# Fitting a minibinder to an ArsR family regulator

A phenylalanine sits amid a broad, oily patch on our target, an ArsR family transcriptional regulator from Oryzomicrobium. Leucine, methionine and valine lie nearby, with charged side chains around the edges. A 65-residue minibinder addresses this surface with its first and third helices.

Target sequence: MGGALQNTSPALGATGFNDAEIERTARVFQAIAHPLRLSIVCVLAEGEACVQDILASLRQCGVHTSQPNISQHLAMLYDRGILASRKEANRVIYGVRDTRLLDFMGLMRDVYCP

Starting binder: MSKKKEKKIRRALRRFAEILEKIVEKYVHSEEAEEKFREFKKLLDEGADPKEVFDALWKFIMALS

Predicted complex (target, then binder):
């Protein structure tokens, strides 16, 4: 099985998507196929935020959860490379790292929030 | 929604549909997920309201979990 993949190297410049890109994109969409993770990404698509800001934004939209639960999902998204983080004073600031996901979230906002 | 904005949204949905089709062909073996993708593509091709098309897209995405 592995040898067949080596023997079938893609042609130069033949397609717009290679196998690794397709697989990575599938995993990104699978990661946001969860109501709370989607809601978190929706908040972060509008701008970077810390856990407390995310929780406040979700509560304003009627999504009721806990800070530990949000932190758990943030860690998962960070570990998968979907989010980036930086330390600012005593807080961790999260933002969406994956630019394709940012484009998708922008499209969603344009559709639902005209 | 302006006609100009709607046209831009449909163009973006078709771009996403291109890579999603490859994902379905290569990595999706769930009959449910395949059915959801077909419904999304049908609505997109028919020119359904962008909100309706995006709702169908979300049903497909949730089937990937």
């Amino acid at each position: 099985m592995g040898g067949a993949l080596q023997n079938t190297s893609p042609a130069l410049g033949a397609t717009g998507f290679n196998d690794a890109e397709i697989e990575r994109t599938a995993r990104v969409f699978q990661a946001i196929a969860h109501p709370l993770r989607l809601s978190i990404v929706c908040v972060l698509a509008e701008g970077e935020a810390c856990v407390q800001d995310i929780l406040a934004s979700l509560r304003q939209c009627g999504v009721h959860t806990s800070q530990p639960n949000i932190s758990q999902h943030l860690a998962m998204l960070y570990d998968r490379g979907i989010l980036a983080s930086r330390k600012e004073a005593n807080r961790v600031i999260y933002g969406v790292r994956d630019t394709r996901l940012l484009d998708f979230m922008g499209l969603m906002r344009d559709v639902y929030c005209p | 929604m302006s006609k100009k904005k709607e046209k831009k949204i449909r163009r973006a949905l078709r771009r996403f549909a291109e890579i999603l089709e490859k994902i379905v062909e290569k990595y999706v073996h769930s009959e449910e997920a395949e059915e959801k993708f077909r419904e999304f593509k049908k609505l997109l091709d028919e020119g359904a309201d962008p909100k309706e098309v995006f709702d169908a897209l979300w049903k497909f995405i949730m089937a990937l979990s």

Structures and outcomes alike are computed rather than measured, with each change's effect inferred from a model of the complex. Every design makes replacements in the best binder so far, the incumbent, and is compared with it.

## 1. A12E and K51V

Do A12E and K51V improve on the starting binder? Yes, predicted binding improves, and both are carried forward.

In helix 1, Glu12 touches the target's Leu107 just as alanine does. In helix 3, valine keeps lysine's contact with the target's Val111 and adds Tyr112. A compact hydrophobic group plausibly suits those neighbours better than a charged one, though neither replacement is tested alone.

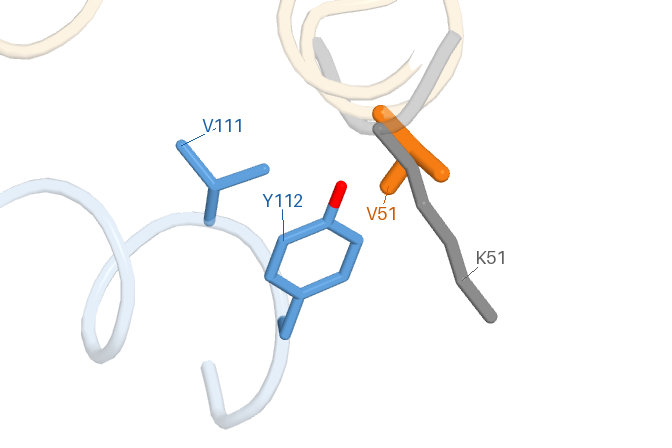
K51V beside target Val111 and Tyr112, with the old side chain gray, the new one orange and target residues blue. In every panel, a dashed line is a polar contact in that particular model; the text goes by what most predictions agree on, which may be fewer bonds.

## 2. K7S, F16Y and M62F

Would K7S, F16Y and M62F make the binder better? Probably, yes, and all three join the incumbent.

Position 7 has no lasting target contact either way. Tyr16 keeps the target's Phe29, Phe104 and Leu107 but gives up Arg100 and Asp103. Phe62, in helix 3, extends methionine's contact with target Ala33 to His34, Pro35 and Leu38. That wider coverage by a flat ring is an appealing, unproven explanation.

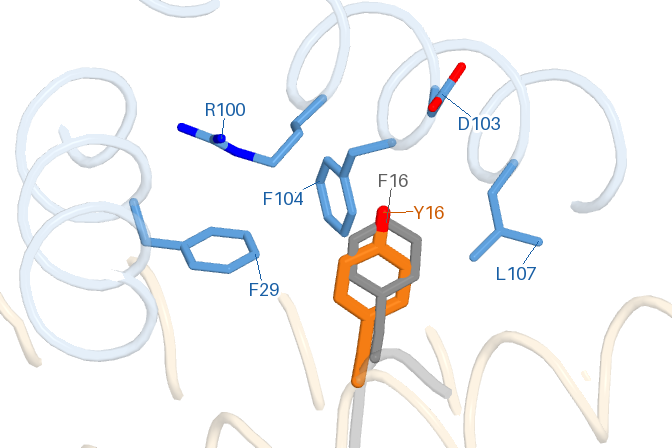
F16Y with target Phe29, Arg100, Asp103, Phe104 and Leu107.

## 3. I9L, R15W and Y16I

Are I9L, R15W and Y16I a good idea or a bad one? A bad one: predicted binding drops, so the incumbent stays.

Trp15 settles against the target's Phe17, which arginine only grazes. However, Leu9 loses target Asp110, and Ile16 keeps Phe104 while losing Phe29 and Leu107. The shorter side chain at 16 may be unable to span what a ring covers.

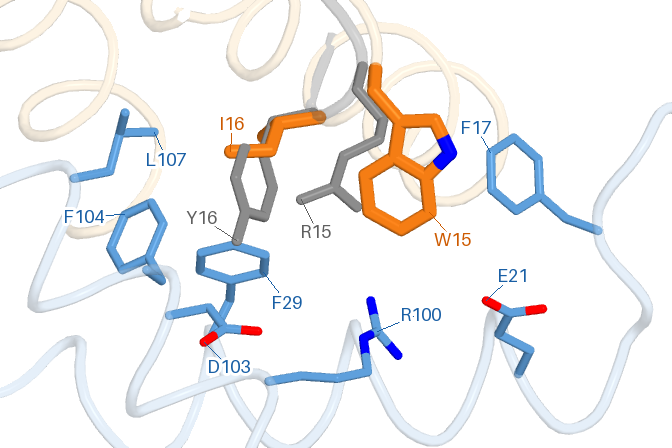
Y16I and R15W with target residues including Phe17, Phe29, Phe104 and Leu107.

## 4. E12I and I19E

Are E12I and I19E positive, negative or null for affinity? Negative, the prediction says, and neither is kept.

Ile12 simply retains target Leu107. The binder's Ile19 lies against the target's Phe17, Glu21, Ile22 and Thr25. Glutamate there hydrogen-bonds to Thr25 and forms a salt bridge with Arg100, but loses Phe17 and Ile22 and brings its negative charge close to Glu21. Repulsion and lost packing may outweigh the new bonds.

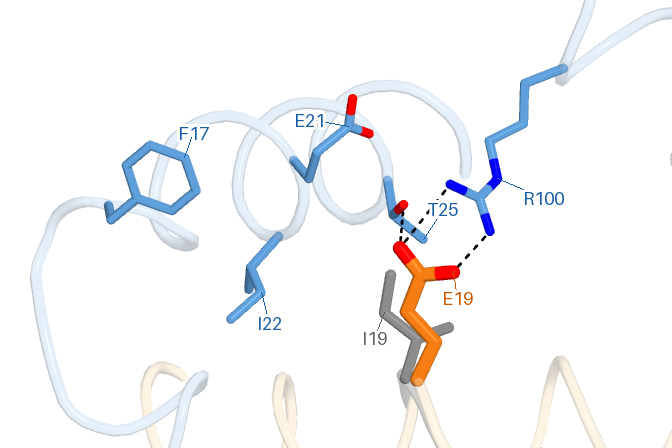
I19E with target Phe17, Glu21, Ile22, Thr25 and Arg100.

## 5. I9Q, R15N and E18A

With I9Q, R15N and E18A, does the binder hold more tightly or more loosely? Far more loosely, by prediction, so the incumbent stands.

Gln9 still meets the target's Leu107 and Val111, and trades packing against Asp110 for a hydrogen bond to its backbone. Asn15 and Ala18 both let go of target Phe17. A polar amide between oily neighbours could be costly, and the retreat from Phe17 may add to it.

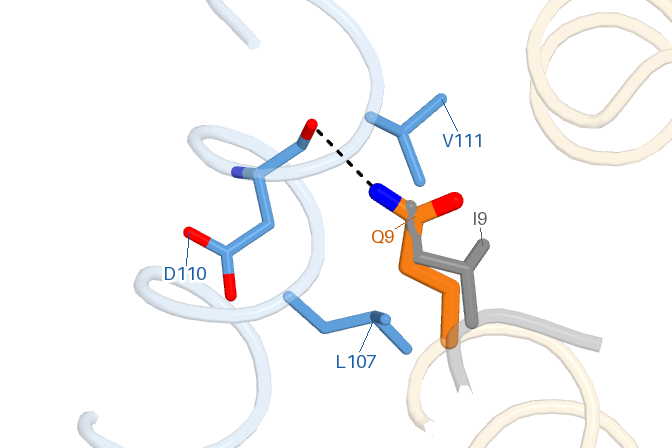
I9Q with target Leu107, Asp110 and Val111.

## 6. I23L, D55I and L57R

Has binding improved with I23L, D55I and L57R? No, it is predicted to decline sharply, and all three are dropped.

The model cannot place this binder reliably, so only the old contacts can guide us. Binder Ile23 rests on target Thr25 and Ala26, Asp55 hydrogen-bonds to target Tyr112, and Leu57 touches target Phe104. Isoleucine lacks aspartate's polar side chain, and arginine would bring charge to an oily spot. Either could hurt.

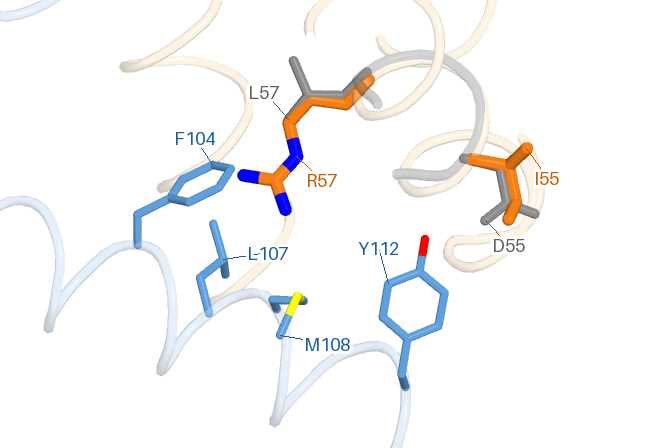
L57R and D55I, laid onto the earlier design's pose, with target Phe104, Leu107, Met108 and Tyr112.

## 7. E18M, F54L and L57M

Would E18M, F54L and L57M make a better binder? Probably not; it looks unchanged, and the incumbent remains.

Met18 keeps the contact with target Phe17, and Met57 the one with Phe104. Leu54, in helix 3, holds the target's Met108, Val111 and Tyr112 but falls short of Phe104 and Leu107. The ring at 54 seems less necessary than its reach suggests.

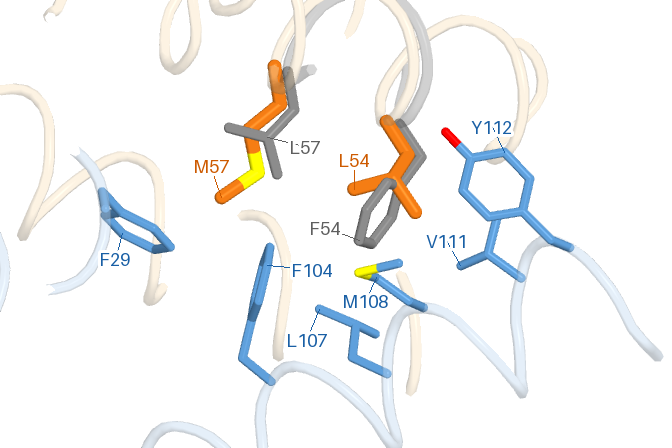
F54L and L57M with target residues including Phe104, Leu107, Met108, Val111 and Tyr112.

## 8. L20F, K22L and Y27V

What about L20F, K22L and Y27V: good idea or bad? Good, as predicted affinity rises, making this the new incumbent.

All three sit in helix 1. Phe20 inherits leucine's contact with target Phe29, and Leu22 offers target Ile22 a fully hydrophobic partner in place of lysine. Val27 keeps the target's Ile22 and Glu23 and adds Ala26. Elsewhere, binder Leu64 gains a backbone hydrogen bond to target Gln30, while binder Tyr16 leaves Phe29. A better hydrophobic match may explain the shared gain.

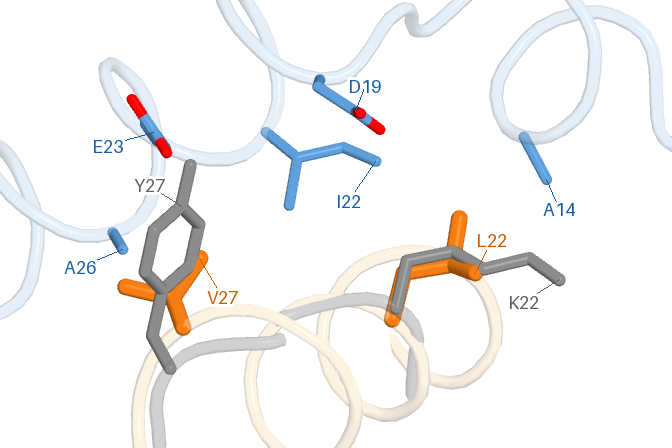
Y27V and K22L with target residues including Asp19, Ile22, Glu23 and Ala26.

## 9. M1F, E18Q and L57W

How do M1F, E18Q and L57W rate for affinity? Strongly negative, most likely, and none is adopted.

Phe1, at the binder's tip, loses methionine's faint contacts with target Asp110, Val111 and Pro114. Gln18 just brushes target Phe17. Trp57 adds target Phe29 to Phe104, but binder Trp58 loses target Ile32 and binder Ile61 loses Phe104. The bulky ring may be displacing its neighbours.

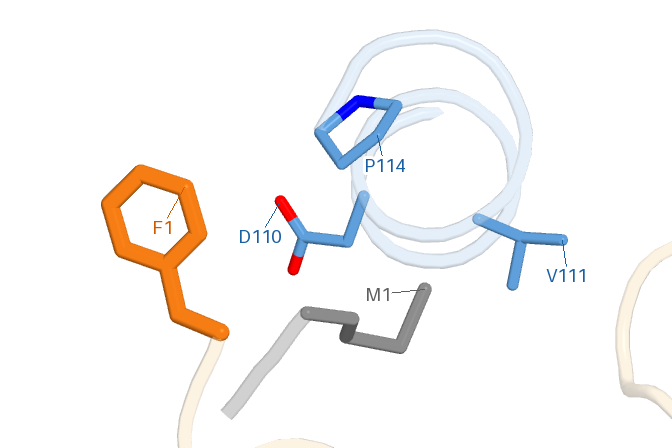
M1F with target Asp110, Val111 and Pro114.

## 10. E18A, D55E and W58M

Do E18A, D55E and W58M tighten or loosen binding? Neither; it is modelled as about the same, and the incumbent stays.

Ala18 scarcely meets target Phe17, and the longer Glu55 loses aspartate's hydrogen bonds to target Tyr112. Met58 keeps the target's Phe104 and Met108 but surrenders Ile32, Leu38 and Tyr112. A new salt bridge from binder Lys8 to target Asp110 may partly compensate.

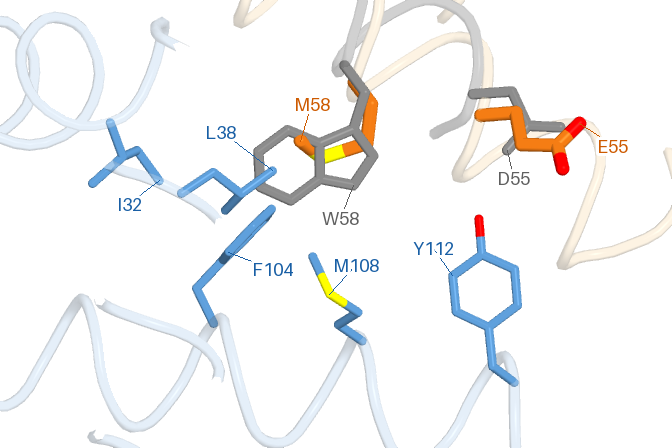
W58M and D55E with target Ile32, Leu38, Phe104, Met108 and Tyr112.

## 11. I9Q, F54Y and I61V

Is binding better with I9Q, F54Y and I61V? No, the predicted decline is large, and they are discarded.

Gln9 keeps only a glancing contact with target Leu107. Tyr54 holds target Met108 and Val111 but loses Phe104, Leu107 and Tyr112. The shorter Val61 leaves target Phe104 and hardly reaches Phe29. Packing thins on both helices, and glutamine at 9 again accompanies a steep fall.

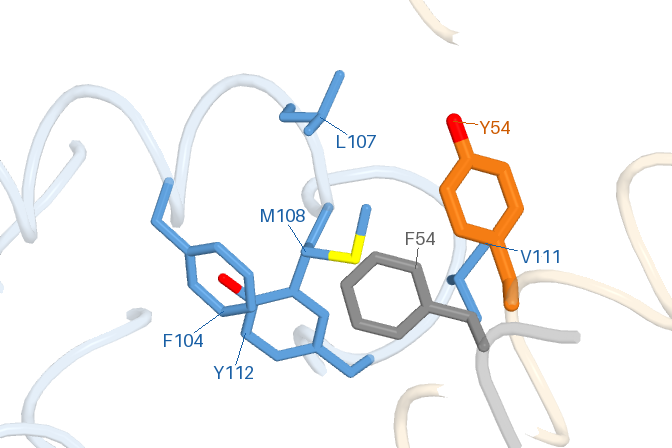
F54Y with target Phe104, Leu107, Met108, Val111 and Tyr112.

## 12. L22T, I23S and L64M

Would L22T, I23S and L64M help? Probably not; the design looks worse and is set aside.

Thr22 still touches target Ile22, and Met64 preserves the backbone hydrogen bond to target Gln30. The clearest change is at binder position 23, where isoleucine sits against target Thr25 and Ala26, while serine only skims Ile22 and Ala26. A small polar group probably leaves that spot underfilled.

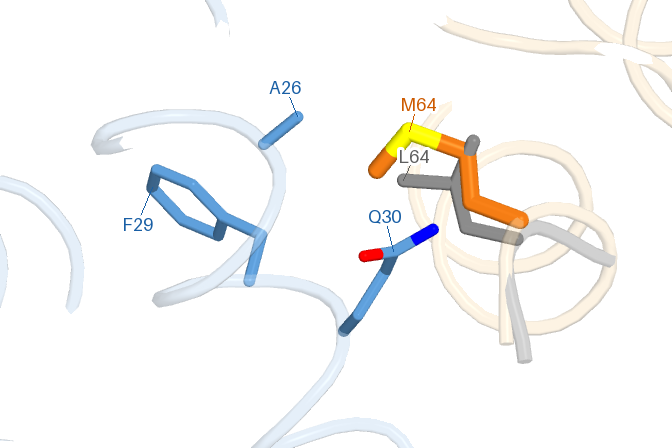
L64M with target Ala26, Phe29 and Gln30.

## 13. K26L, F54G and S65N

Are K26L, F54G and S65N good or bad for binding? Neither, really. Predicted binding holds steady, leaving the incumbent in place.

Leu26 forfeits lysine's salt bridge with target Asp19. Gly54 gives up all the ring's packing and makes just a backbone hydrogen bond to target Tyr112. Terminal Asn65 keeps serine's bond to the backbone of target Ala33 and adds Gln30, while binder Leu57 gains target Met108. These gains don't readily explain why so much loss is tolerated.

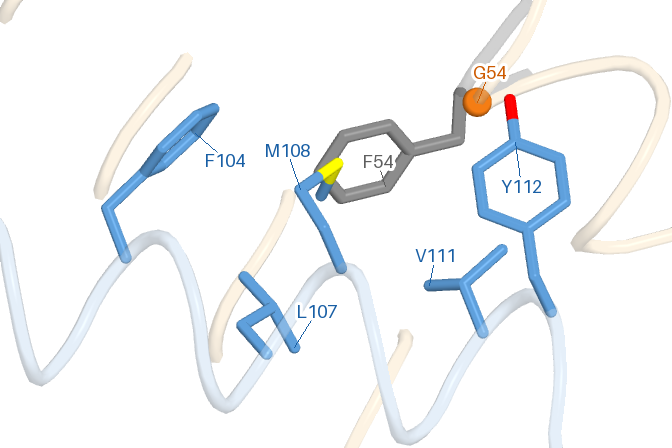
F54G with target Phe104, Leu107, Met108, Val111 and Tyr112.

## 14. E18A, L22A and W58M

Are E18A, L22A and W58M positive, negative or null for affinity? Null, most likely, so nothing is carried forward.

Ala18 now rests on target Phe17, and Ala22 keeps target Ile22 while adding Thr15. Met58 again retains only the target's Phe104 and Met108. Neither leucine's length at 22 nor tryptophan's breadth at 58 appears essential.

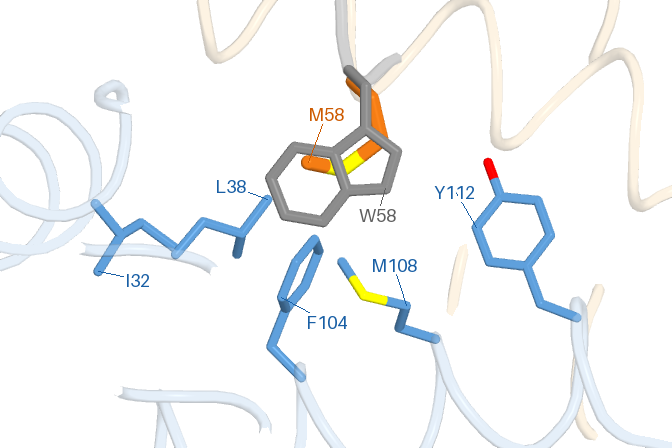
W58M with target Ile32, Leu38, Phe104, Met108 and Tyr112.

## 15. I9L, L13F and F20Y

Does the binder grip more tightly or more loosely with I9L, L13F and F20Y? Much more loosely in the model, so the incumbent stands.

Leu9 keeps target Val111 but loses Leu107 and Asp110. Phe13 adds Val111 to leucine's contact with Leu107, and Tyr20 stays on target Phe29. Isoleucine's branching may fit position 9 particularly well, although crowding by Phe13 or the hydroxyl on Tyr20 could also matter.

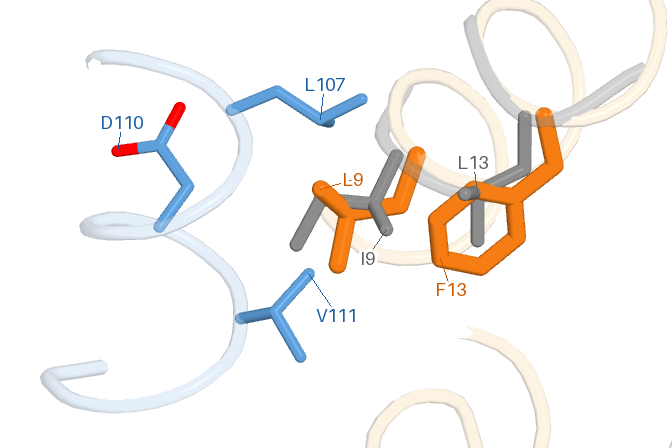
I9L and L13F with target Leu107, Asp110 and Val111.

## 16. E18A, K42R and W58M

Do E18A, K42R and W58M improve on the incumbent? No, predicted binding is on a par, and they are not kept.

Neither position 18 nor position 42, in helix 2, holds the target steadily before or after. Met58 once more trades tryptophan's wide reach for target Phe104 and Met108 alone, which suggests those contacts suffice.

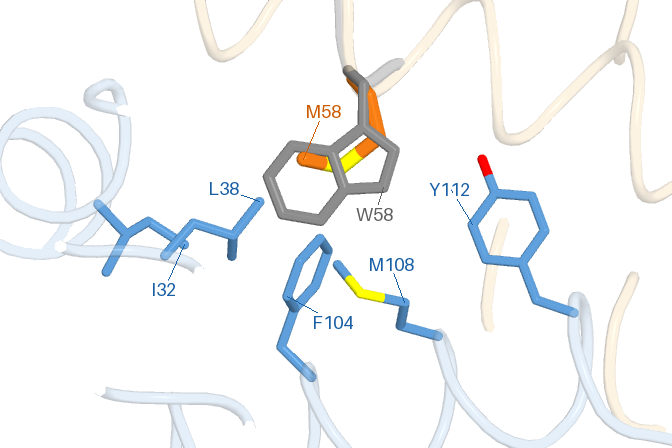
W58M with target Ile32, Leu38, Phe104, Met108 and Tyr112.

## What this target wants

The best binder is design 8, which carries K7S, A12E, F16Y, L20F, K22L, Y27V, K51V and M62F. It is predicted to bind far better than the starting binder, with a confidently modelled interface.

Final binder: MSKKKESKIRRELRRYAEIFELIVEKVVHSEEAEEKFREFKKLLDEGADPVEVFDALWKFIFALS

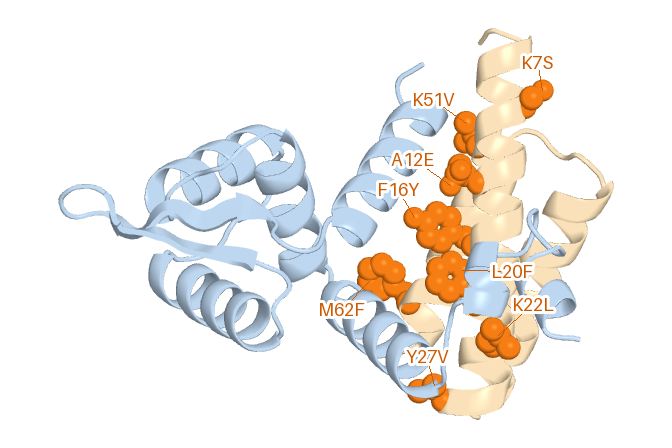
The whole final complex, target pale blue and binder pale orange, with side chains that differ from the start as orange spheres.

The predictions favor broad hydrophobic coverage, though grouped replacements make each position's role an inference. On the binder's helix 1, they favor Ile9 against target Leu107 and Val111, a ring at 16 against Phe104, and Phe20 against Phe29. Binder Ile19, Ile23 and Val27 supply nonpolar cover from target Phe17 to Ala26.

On helix 3, they favor Val51 beside target Val111 and Tyr112, medium-sized hydrophobic residues at 57 and 61 against Phe104, and Phe62 across Ala33 to Leu38. Binder Phe54 and Trp58 reach widely, yet smaller residues are tolerated there, as is the loss of Asp55's hydrogen bonds.

The choices to avoid, each seen in designs predicted to bind worse, are leucine or glutamine at binder position 9, negative charge at 19 near target Glu21, serine at 23, and arginine or tryptophan at 57.